# Reading the interface between a helical minibinder and an acetyltransferase

The target is an acetyltransferase from *Globicatella sulfidifaciens*, or possibly one domain of it: MITIKRIERISPEVQLPNYPFKVFGRLIPTYDGSQWHYHKEILPTSEWQEMTFPDEDYQYEEMKTNHYFVGAYNEQEECVALAIFQDDWFKYLYLSDIKVMPHYRKMGIASMLIAEGKKIASDNQYQGLYTIAQDNNLAACELYLANQFEIGGLNTRSYDFTPQQNKHDIYFYLNSLN

The starting design is a 71-residue minibinder: MEFLKFLPKEEAKEVLHIIAKEIAKILRQLIWALQDIGASLEAIQAAQQEYREAQEQYLQELRAILRRPDD

Here is the predicted structure of the unmutated complex.
């Protein structure tokens, strides 16, 4: 049984590393002037790779005025997943990080964290959530689409003049329901 | 805030967090109100700058509390 908790005091047990993610394709969005459309481009399996972002050292005391931490806990009360939501001046609460221990993937835990984020957004008079995923993180893109996020933006220039120049940022939005 | 020095370190941090969170909420609501009335980009950007300055002041006050000897 997985328990979702809003984290009011950060301890070492809730400092999860960034886990590897598979690069196996990308989401390709297009805007026709009124609606967003998309398709998926799947890489040949021989080109599939894993990537890992550098670990963060989250400073809870500095962040707690405008960030919300949500953990998922197993029956041994160990934190197996973390989501971070960021308060800002936008009318959507920003999902800035979400990570699930590999052993606990495919159990709907990320969706449970997103559901708690929607409650946090509603509690704080936001109109919903937004998040950003790189187009080549197709698993994250699929997670957001499966959770009813809609594409609302594409930045093709985010990584210009960097080693990451062929990556794009996709903006996903989720309006609060009820 | 001079009154924070009369509180134990952990209580001073908690009071500071409560106050800073409410200030951030008020400034966010100001930005939303400006957006709702169609205020100029310059006016919205000025309010966003006030939000950033309030967060910086929070960090300065938090650091001052953290430099205090343990209770």
């Amino acid at each position: 049984m997985i328990t979702i908790k809003r984290i009011e005091r950060i301890s070492p047990e809730v400092q999860l590393p960034n886990y590897p993610f598979k690069v196996f394709g990308r989401l390709i969005p297009t805007y026709d002037g009124s609606q967003w459309h998309y398709h998926k481009e799947i890489l040949p399996t021989s080109e599939w790779q894993e990537m890992t972002f550098p670990d963060e050292d989250y400073q809870y005391e500095e962040m707690k005025t405008n960030h919300y931490f949500v953990g998922a806990y197993n029956e041994q009360e160990e934190c197996v997943a973390l989501a971070i939501f960021q308060d800002d001046w936008f009318k959507y609460l920003y999902l800035s990080d979400i990570k699930v221990m590999p052993h606990y993937r495919k159990m709907g835990i990320a969706s449970m964290l997103i559901a708690e984020g929607k409650k946090i957004a509603s509690d704080n008079q936001y109109q919903g959530l937004y998040t950003i995923a790189q187009d080549n993180n197709l698993a994250a893109c699929e997670l957001y689409l499966a959770n009813q996020f809609e594409i609302g933006g594409l930045n093709t220039r985010s990584y210009d003049f960097t080693p990451q120049q062929n990556k794009h940022d996709i903006y996903f939005y989720l309006n609060s329901l009820n | 805030m001079e009154f924070l020095k009369f509180l134990p370190k952990e209580e001073a941090k908690e009071v500071l967090h409560i106050i800073a969170k409410e200030i951030a909420k008020i400034l966010r609501q100001l930005i939303w109100a400006l957006q709702d009335i169609g205020a100029s980009l310059e006016a919205i950007q000025a309010a966003q700058q006030e939000y950033r300055e309030a967060q910086e002041q929070y960090l300065q006050e938090l650091r001052a509390i953290l430099r205090r000897p343990d209770d």

The binder lays its second and third helices across two patches of the target. At one, binder H17, A20, Q55, Y58, L59 and L62 meet the target's E61, E62, K64 and T65. At the other, binder I31, Q48 and Y51 gather around target W89, while W32 lies against target F90, K91, Q125 and Y126. Salt bridges join binder R28 to target D87 and binder D36 to target K91.

All structures and binding effects described here are predicted by computation, and none has been measured. Each round makes replacements in the parent, the best design up to that point.

## Round 1: A20G and L59V

Binder A20 rests against target T65, and L59 against target E62. Shrinking both is predicted to strengthen binding, and the variant becomes the parent.

G20 only grazes T65, while V59 keeps the contact with E62. Binder Y51 gains hydrogen bonds to target D87, and R63 forms a salt bridge with target E62, although H17 loses its bond to the backbone of target E61. The smaller residues may let the helices settle more favorably, but their contributions cannot be separated.

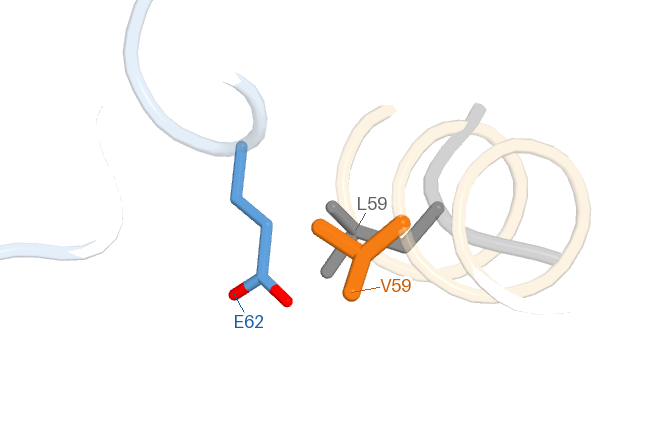
L59V beside target E62, with the old side chain gray, the new one orange and target residues blue. The close-ups each come from a single predicted structure, whose polar contacts are dashed; the discussion ignores those that don't recur across predictions.

## Round 2: K21R, A24Y, R28F and R63D

Binder K21 and A24 skim target T65. R28 pairs with target D87 and hydrogen-bonds to Y126 and the N124 backbone, while R63 pairs with target E62. The four replacements are predicted to weaken binding greatly, so the parent stays.

No reliable bound arrangement emerges. Phenylalanine cannot reproduce arginine's polar contacts, and D63 would face a like charge. Either could account for the loss, as could crowding by Y24.

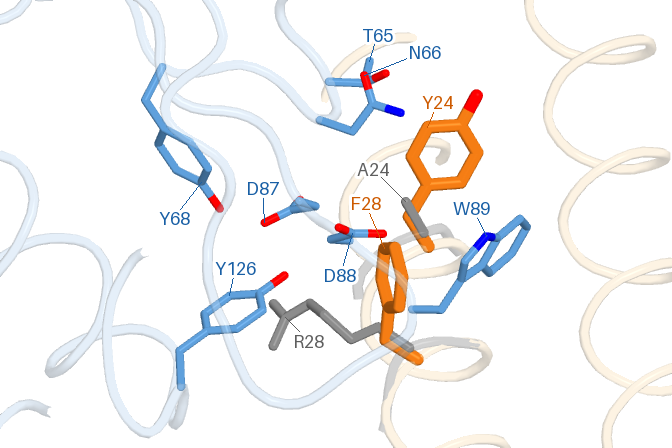
R28F and A24Y, shown with target residues including T65, D87, W89 and Y126.

## Round 3: R28I and R63M

Hydrophobic residues replace the binder arginines that pair with target D87 and E62. Predicted binding falls sharply, and the variant is dropped.

I28 lies against target W89 and M63 against E62, but the salt bridges are gone. Binder Y51 also loses its bonds to D87, and W32 its packing with target F90. A new bond from binder Q35 to the W89 backbone does not make up for this. Nonpolar contact appears a poor substitute for charge pairing at these acidic sites.

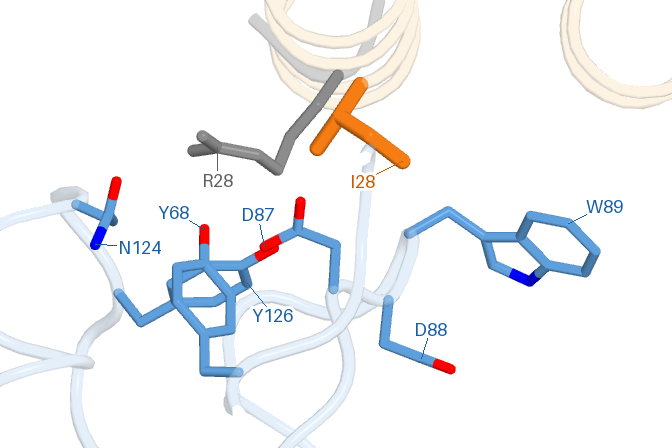
R28I amid target residues including D87, W89, N124 and Y126.

## Round 4: G20T and D36Y

Binder G20 sits lightly on target T65, and D36 forms a salt bridge with target K91. The pair is predicted to weaken binding severely and is not kept.

The model cannot place this variant with confidence. Tyrosine removes the charge that complements K91, and branched threonine may crowd the approach to T65.

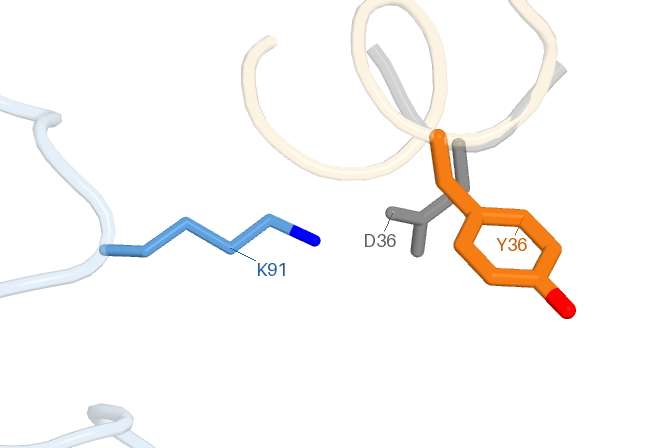
D36Y near target K91, with the variant laid onto the parent's pose.

## Round 5: H17Y, I18E, R52K and L66K

Binder H17 lies against target K64, and R52 brushes W89. I18 and L66 have no lasting contact with the target. Together, the replacements are predicted to strengthen binding, and all four pass into the new parent.

Y17 spans target K64 and T65, K52 leans on W89, and K66 forms a salt bridge with target E61. E18 stays clear of the target. Binder K13 now also pairs with E61, and Q55 meets target N66. Broader packing and positive charge around E61 plausibly share the credit.

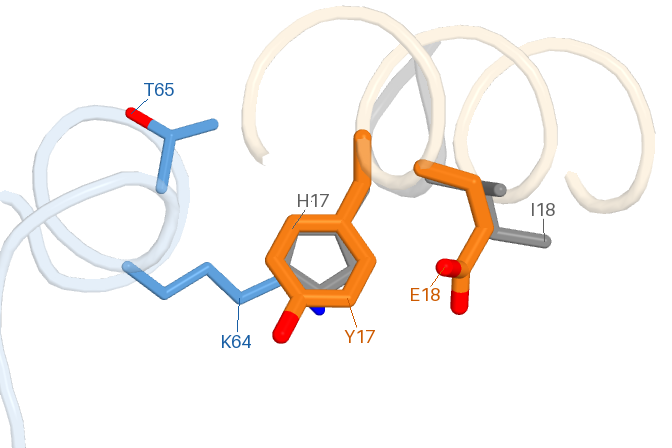
H17Y and I18E, shown with target K64 and T65.

## Round 6: Q57E and D70P

Neither binder Q57, in the third helix, nor D70, in the tail, steadily touches the target. Predicted binding is essentially unchanged, and the parent is retained.

The new residues also remain outside the interface, which probably explains the tolerance. Binder Q55 loses its packing on target N66 at no evident cost.

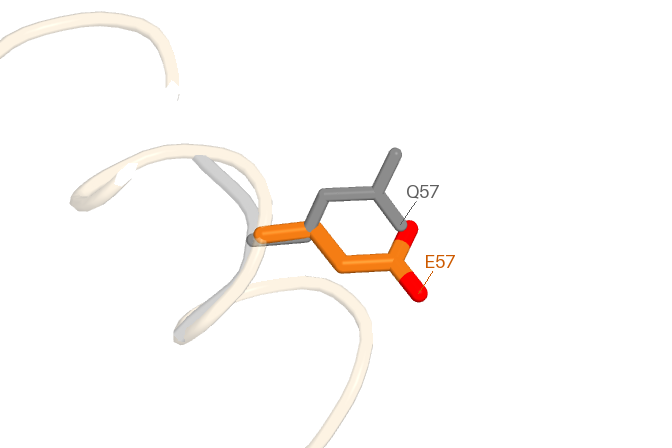
Q57E, with no target residue close enough to be drawn.

## Round 7: G20Y, D36W, K52M and L62Y

Binder G20 grazes target T65, D36 pairs with K91, K52 lies on W89, and L62 rests on target E61 and E62. This set is predicted to weaken binding drastically and is discarded.

The bound position becomes uncertain. Large rings at positions 20, 36 and 62 may hold the helices off the surface, and the K91 salt bridge is again impossible. No single replacement can be blamed.

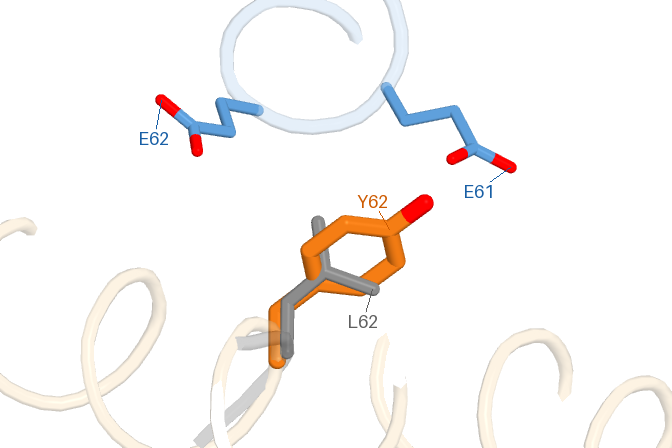
L62Y beside target E61 and E62, with the variant superimposed on the parent's pose.

## Round 8: A24V and Q48N

Binder A24 makes glancing contact with target T65 and D87, while Q48 lies against W89. These replacements leave predicted binding about level, and neither is carried forward.

V24 fits against T65, and N48 preserves both the amide and the W89 contact. Binder I44 reaches W89 as K52 leaves it, and Q55 bonds to the backbone of target E62. The small gains and losses seem to cancel.

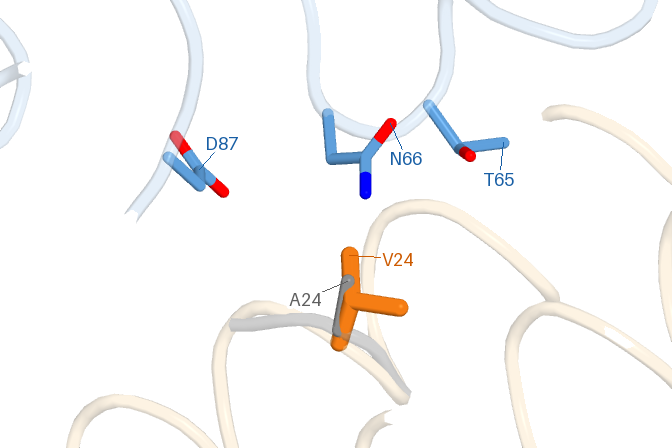
A24V near target T65, N66 and D87.

## Round 9: Q35M and K52R

Binder Q35 sits at the fringe of target W89 and K91, and K52 rests on W89. No appreciable change in binding is predicted, so the parent stands.

M35 and R52 only brush W89, and binder Y51 loses its bond to the side chain of target D87. Both replaced positions appear peripheral enough to accept other flexible residues.

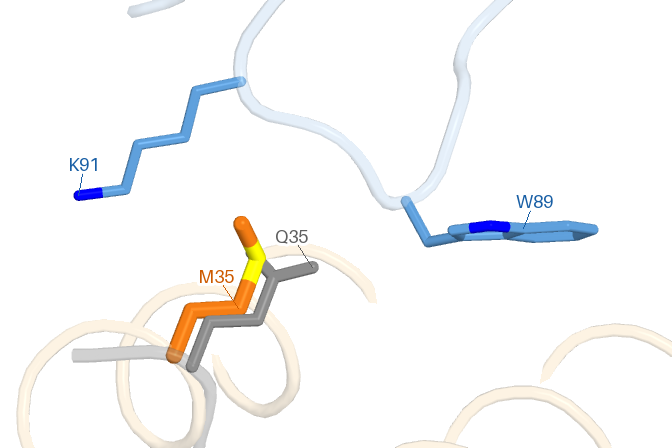
Q35M near target W89 and K91.

## Round 10: K13R, I31W, D36Y and Q55Y

Binder K13 pairs with target E61, I31 lies on W89, and D36 pairs with K91. Q55 hydrogen-bonds to target T65 and touches N66. The combination is predicted to weaken binding markedly and is set aside.

No dependable complex is modelled. R13 conserves charge, so the likelier causes are added bulk at positions 31 and 55 and the loss of the aspartate opposite K91.

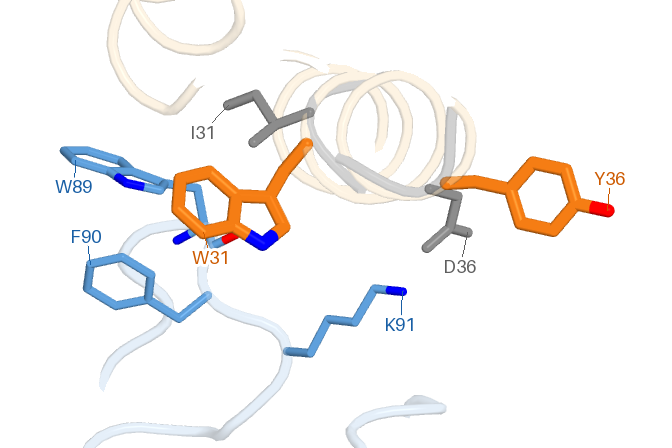
D36Y and I31W beside target W89, F90 and K91, with the variant placed in the parent's pose.

## Round 11: Q48L and Y58D

Binder Q48 contacts target W89. Y58 covers target E62 and T65 and hydrogen-bonds to the E61 backbone. Much weaker binding is predicted, and the parent remains.

The variant has no well-defined placement. Aspartate gives up the ring and brings negative charge toward the target's glutamates, a plausible penalty, although L48 may also contribute.

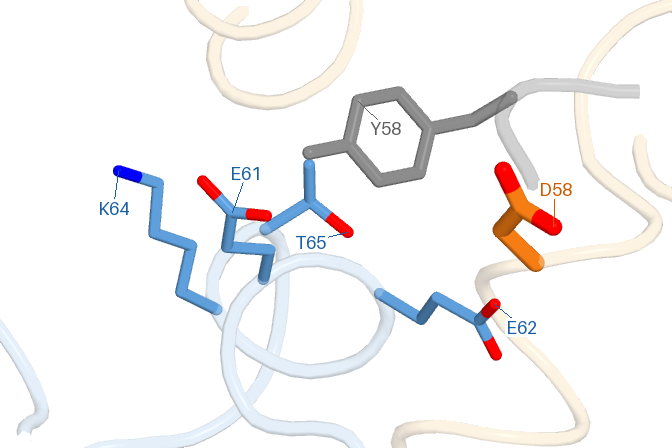
Y58D among target E61, E62, K64 and T65, with the variant laid onto the parent's pose.

## Round 12: G20A and R28Y

Binder G20 skims target T65, while R28 pairs with D87 and hydrogen-bonds to Y126. The replacements are predicted to weaken binding substantially and are not adopted.

Again the model finds no convincing arrangement. Alanine at position 20 allows a complex in the starting design, so suspicion falls mainly on Y28. Like phenylalanine and isoleucine before it, tyrosine offers D87 no positive charge.

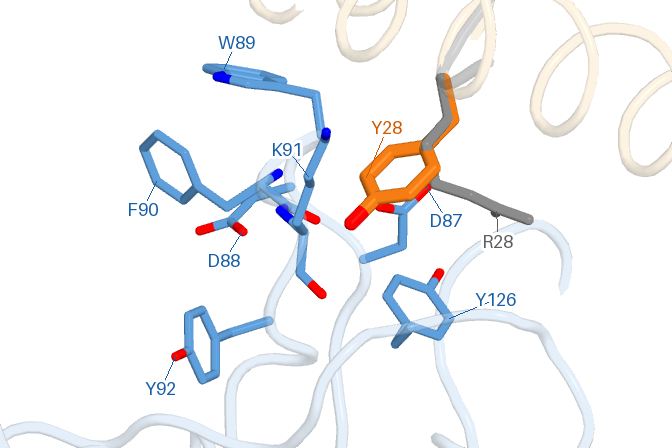
R28Y near target residues including D87, W89 and Y126, with the variant overlaid on the parent's pose.

## Round 13: Q35E and Q55H

Binder Q35 lightly touches target W89 and K91, and Q55 bonds to T65 while resting on N66. This pair is predicted to strengthen binding, giving a new parent.

H55 keeps the T65 hydrogen bond. E35 makes only slight contact with K91, though its charge may suit that lysine. Farther away, binder E14 packs against target I10 and bonds to its backbone, and Y17 bonds to the backbone of target E8. Binder W32 and Y51 give up bonds to target F90 and N66, respectively. A small shift that engages this additional loop may explain the gain.

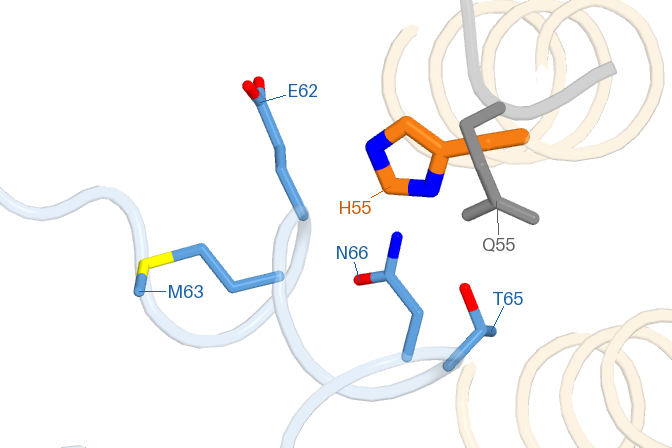
Q55H beside target E62, M63, T65 and N66.

## Round 14: Q48Y and Y51L

Binder Q48 and Y51 both lie against target W89, and Y51 also hydrogen-bonds to the side chain and backbone of D87. Predicted binding drops steeply, and the parent is kept.

The complex cannot be modelled with confidence. Leucine lacks the hydroxyl that reaches D87, while a ring at position 48 may crowd W89.

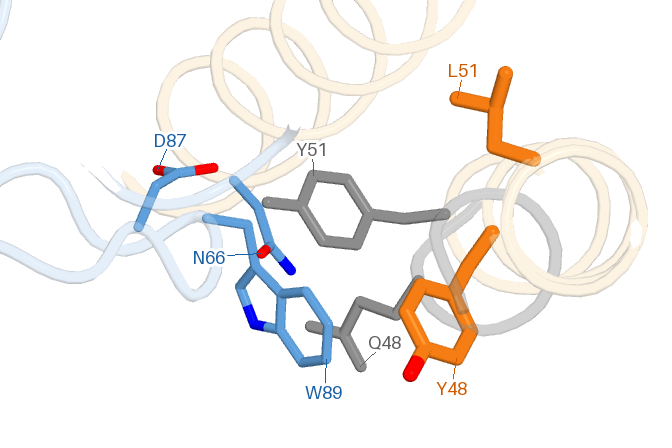
Y51L and Q48Y near target N66, D87 and W89, with the variant set in the parent's pose.

## Round 15: V59H and R63K

Binder V59 rests on target E62, and R63 forms a salt bridge with it. The two replacements are predicted to weaken binding considerably and are left behind.

H59 packs on E62 and bonds to its backbone, and binder Y51 reaches target D88, but K63 makes no lasting contact. Binder E14 and Y17 lose their links to target I10 and E8. Lysine may lack the reach needed here, or the larger H59 may tilt the binder.

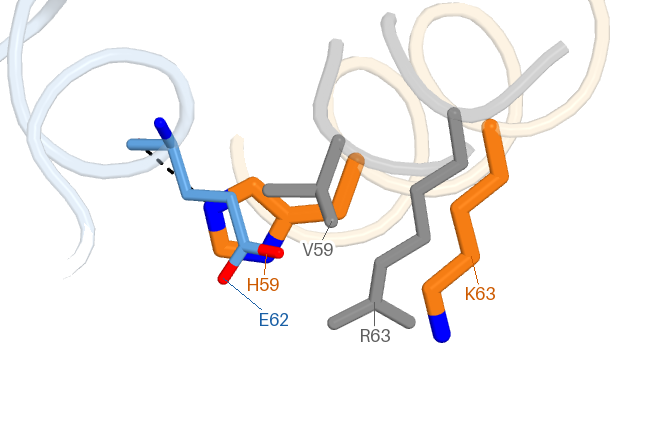
V59H and R63K beside target E62.

## Round 16: G20A, E35Q, E42A and H55Q

Binder G20 grazes target T65, E35 grazes K91, H55 bonds to T65, and E42 lies away from the target. A large loss of binding is predicted, so the parent carries on.

Q55 still bonds to T65, Q35 bonds to the backbone of target W89, and the bonds lost in round 13 return. However, that round's new contacts with target E8 and I10 disappear. This supports the value of the loop, although A20 and A42 prevent a clean comparison.

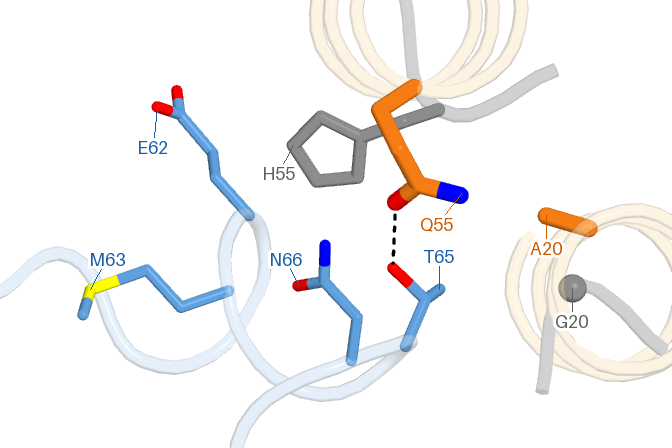
H55Q and G20A, shown with target E62, M63, T65 and N66.

## Round 17: E10S and Q48L

Binder E10 just reaches target S11, and Q48 lies against W89. The pair is predicted to weaken binding heavily and is not retained.

No trustworthy placement results. Because E10 contributes so little contact, L48 is the stronger suspect. Position 48 may prefer an amide, as glutamine and asparagine provide, but the contacts do not show why.

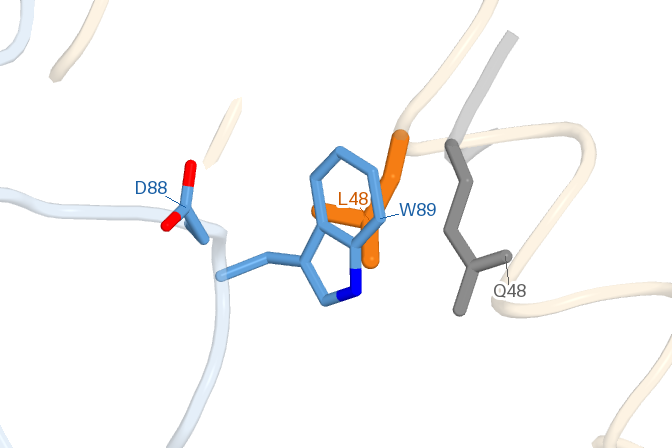
Q48L near target D88 and W89, with the variant laid onto the parent's pose.

## The final design

The best design comes from round 13 and carries H17Y, I18E, A20G, Q35E, R52K, Q55H, L59V and L66K. Its interface is modelled with confidence, and it is predicted to bind far more strongly than the starting design.

Its sequence is: MEFLKFLPKEEAKEVLYEIGKEIAKILRQLIWALEDIGASLEAIQAAQQEYKEAHEQYVQELRAIKRRPDD

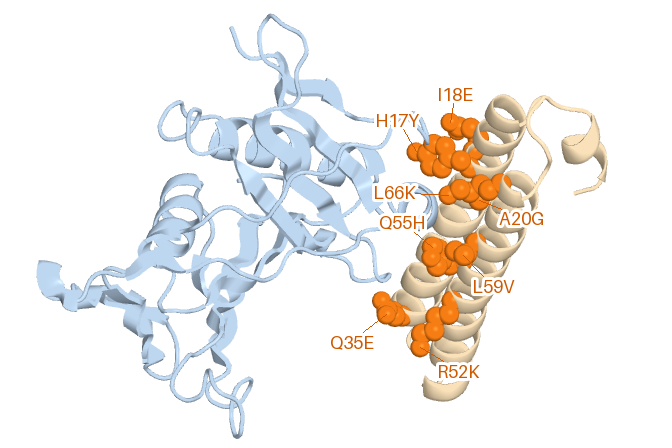
The final complex, with the target pale blue, the binder pale orange and side chains that differ from the start as orange spheres.

## What the target asks of a binder

The predictions favor complementary charges along the interface: binder K13 and K66 opposite target E61, R63 opposite E62, R28 opposite D87, and D36 opposite K91. Binder E14 extends the pattern by pairing with target R9.

They also favor aromatic residues that both pack and hydrogen-bond. Binder W32 lies against target F90, K91, Q125 and Y126, and Y51 joins W89 to D87. Y58 covers the E61 to T65 stretch, while Y17 links K64 and T65 to the loop bearing E8 and I10. Around these, the preferred binder residues are aliphatic I31, V59 and L62, glycine at 20, an amide at 48, and H55 as a hydrogen-bond partner for target T65. Binder positions 35, 52, 57 and 70 allow some variation.

The predictions disfavor trading salt bridges for hydrophobic or aromatic contact, placing acids opposite target E61 and E62, and adding bulk where the helices approach T65 and W89. Since every round combines replacements, these preferences are inferences, best supported where a pattern recurs, as at binder positions 28 and 36.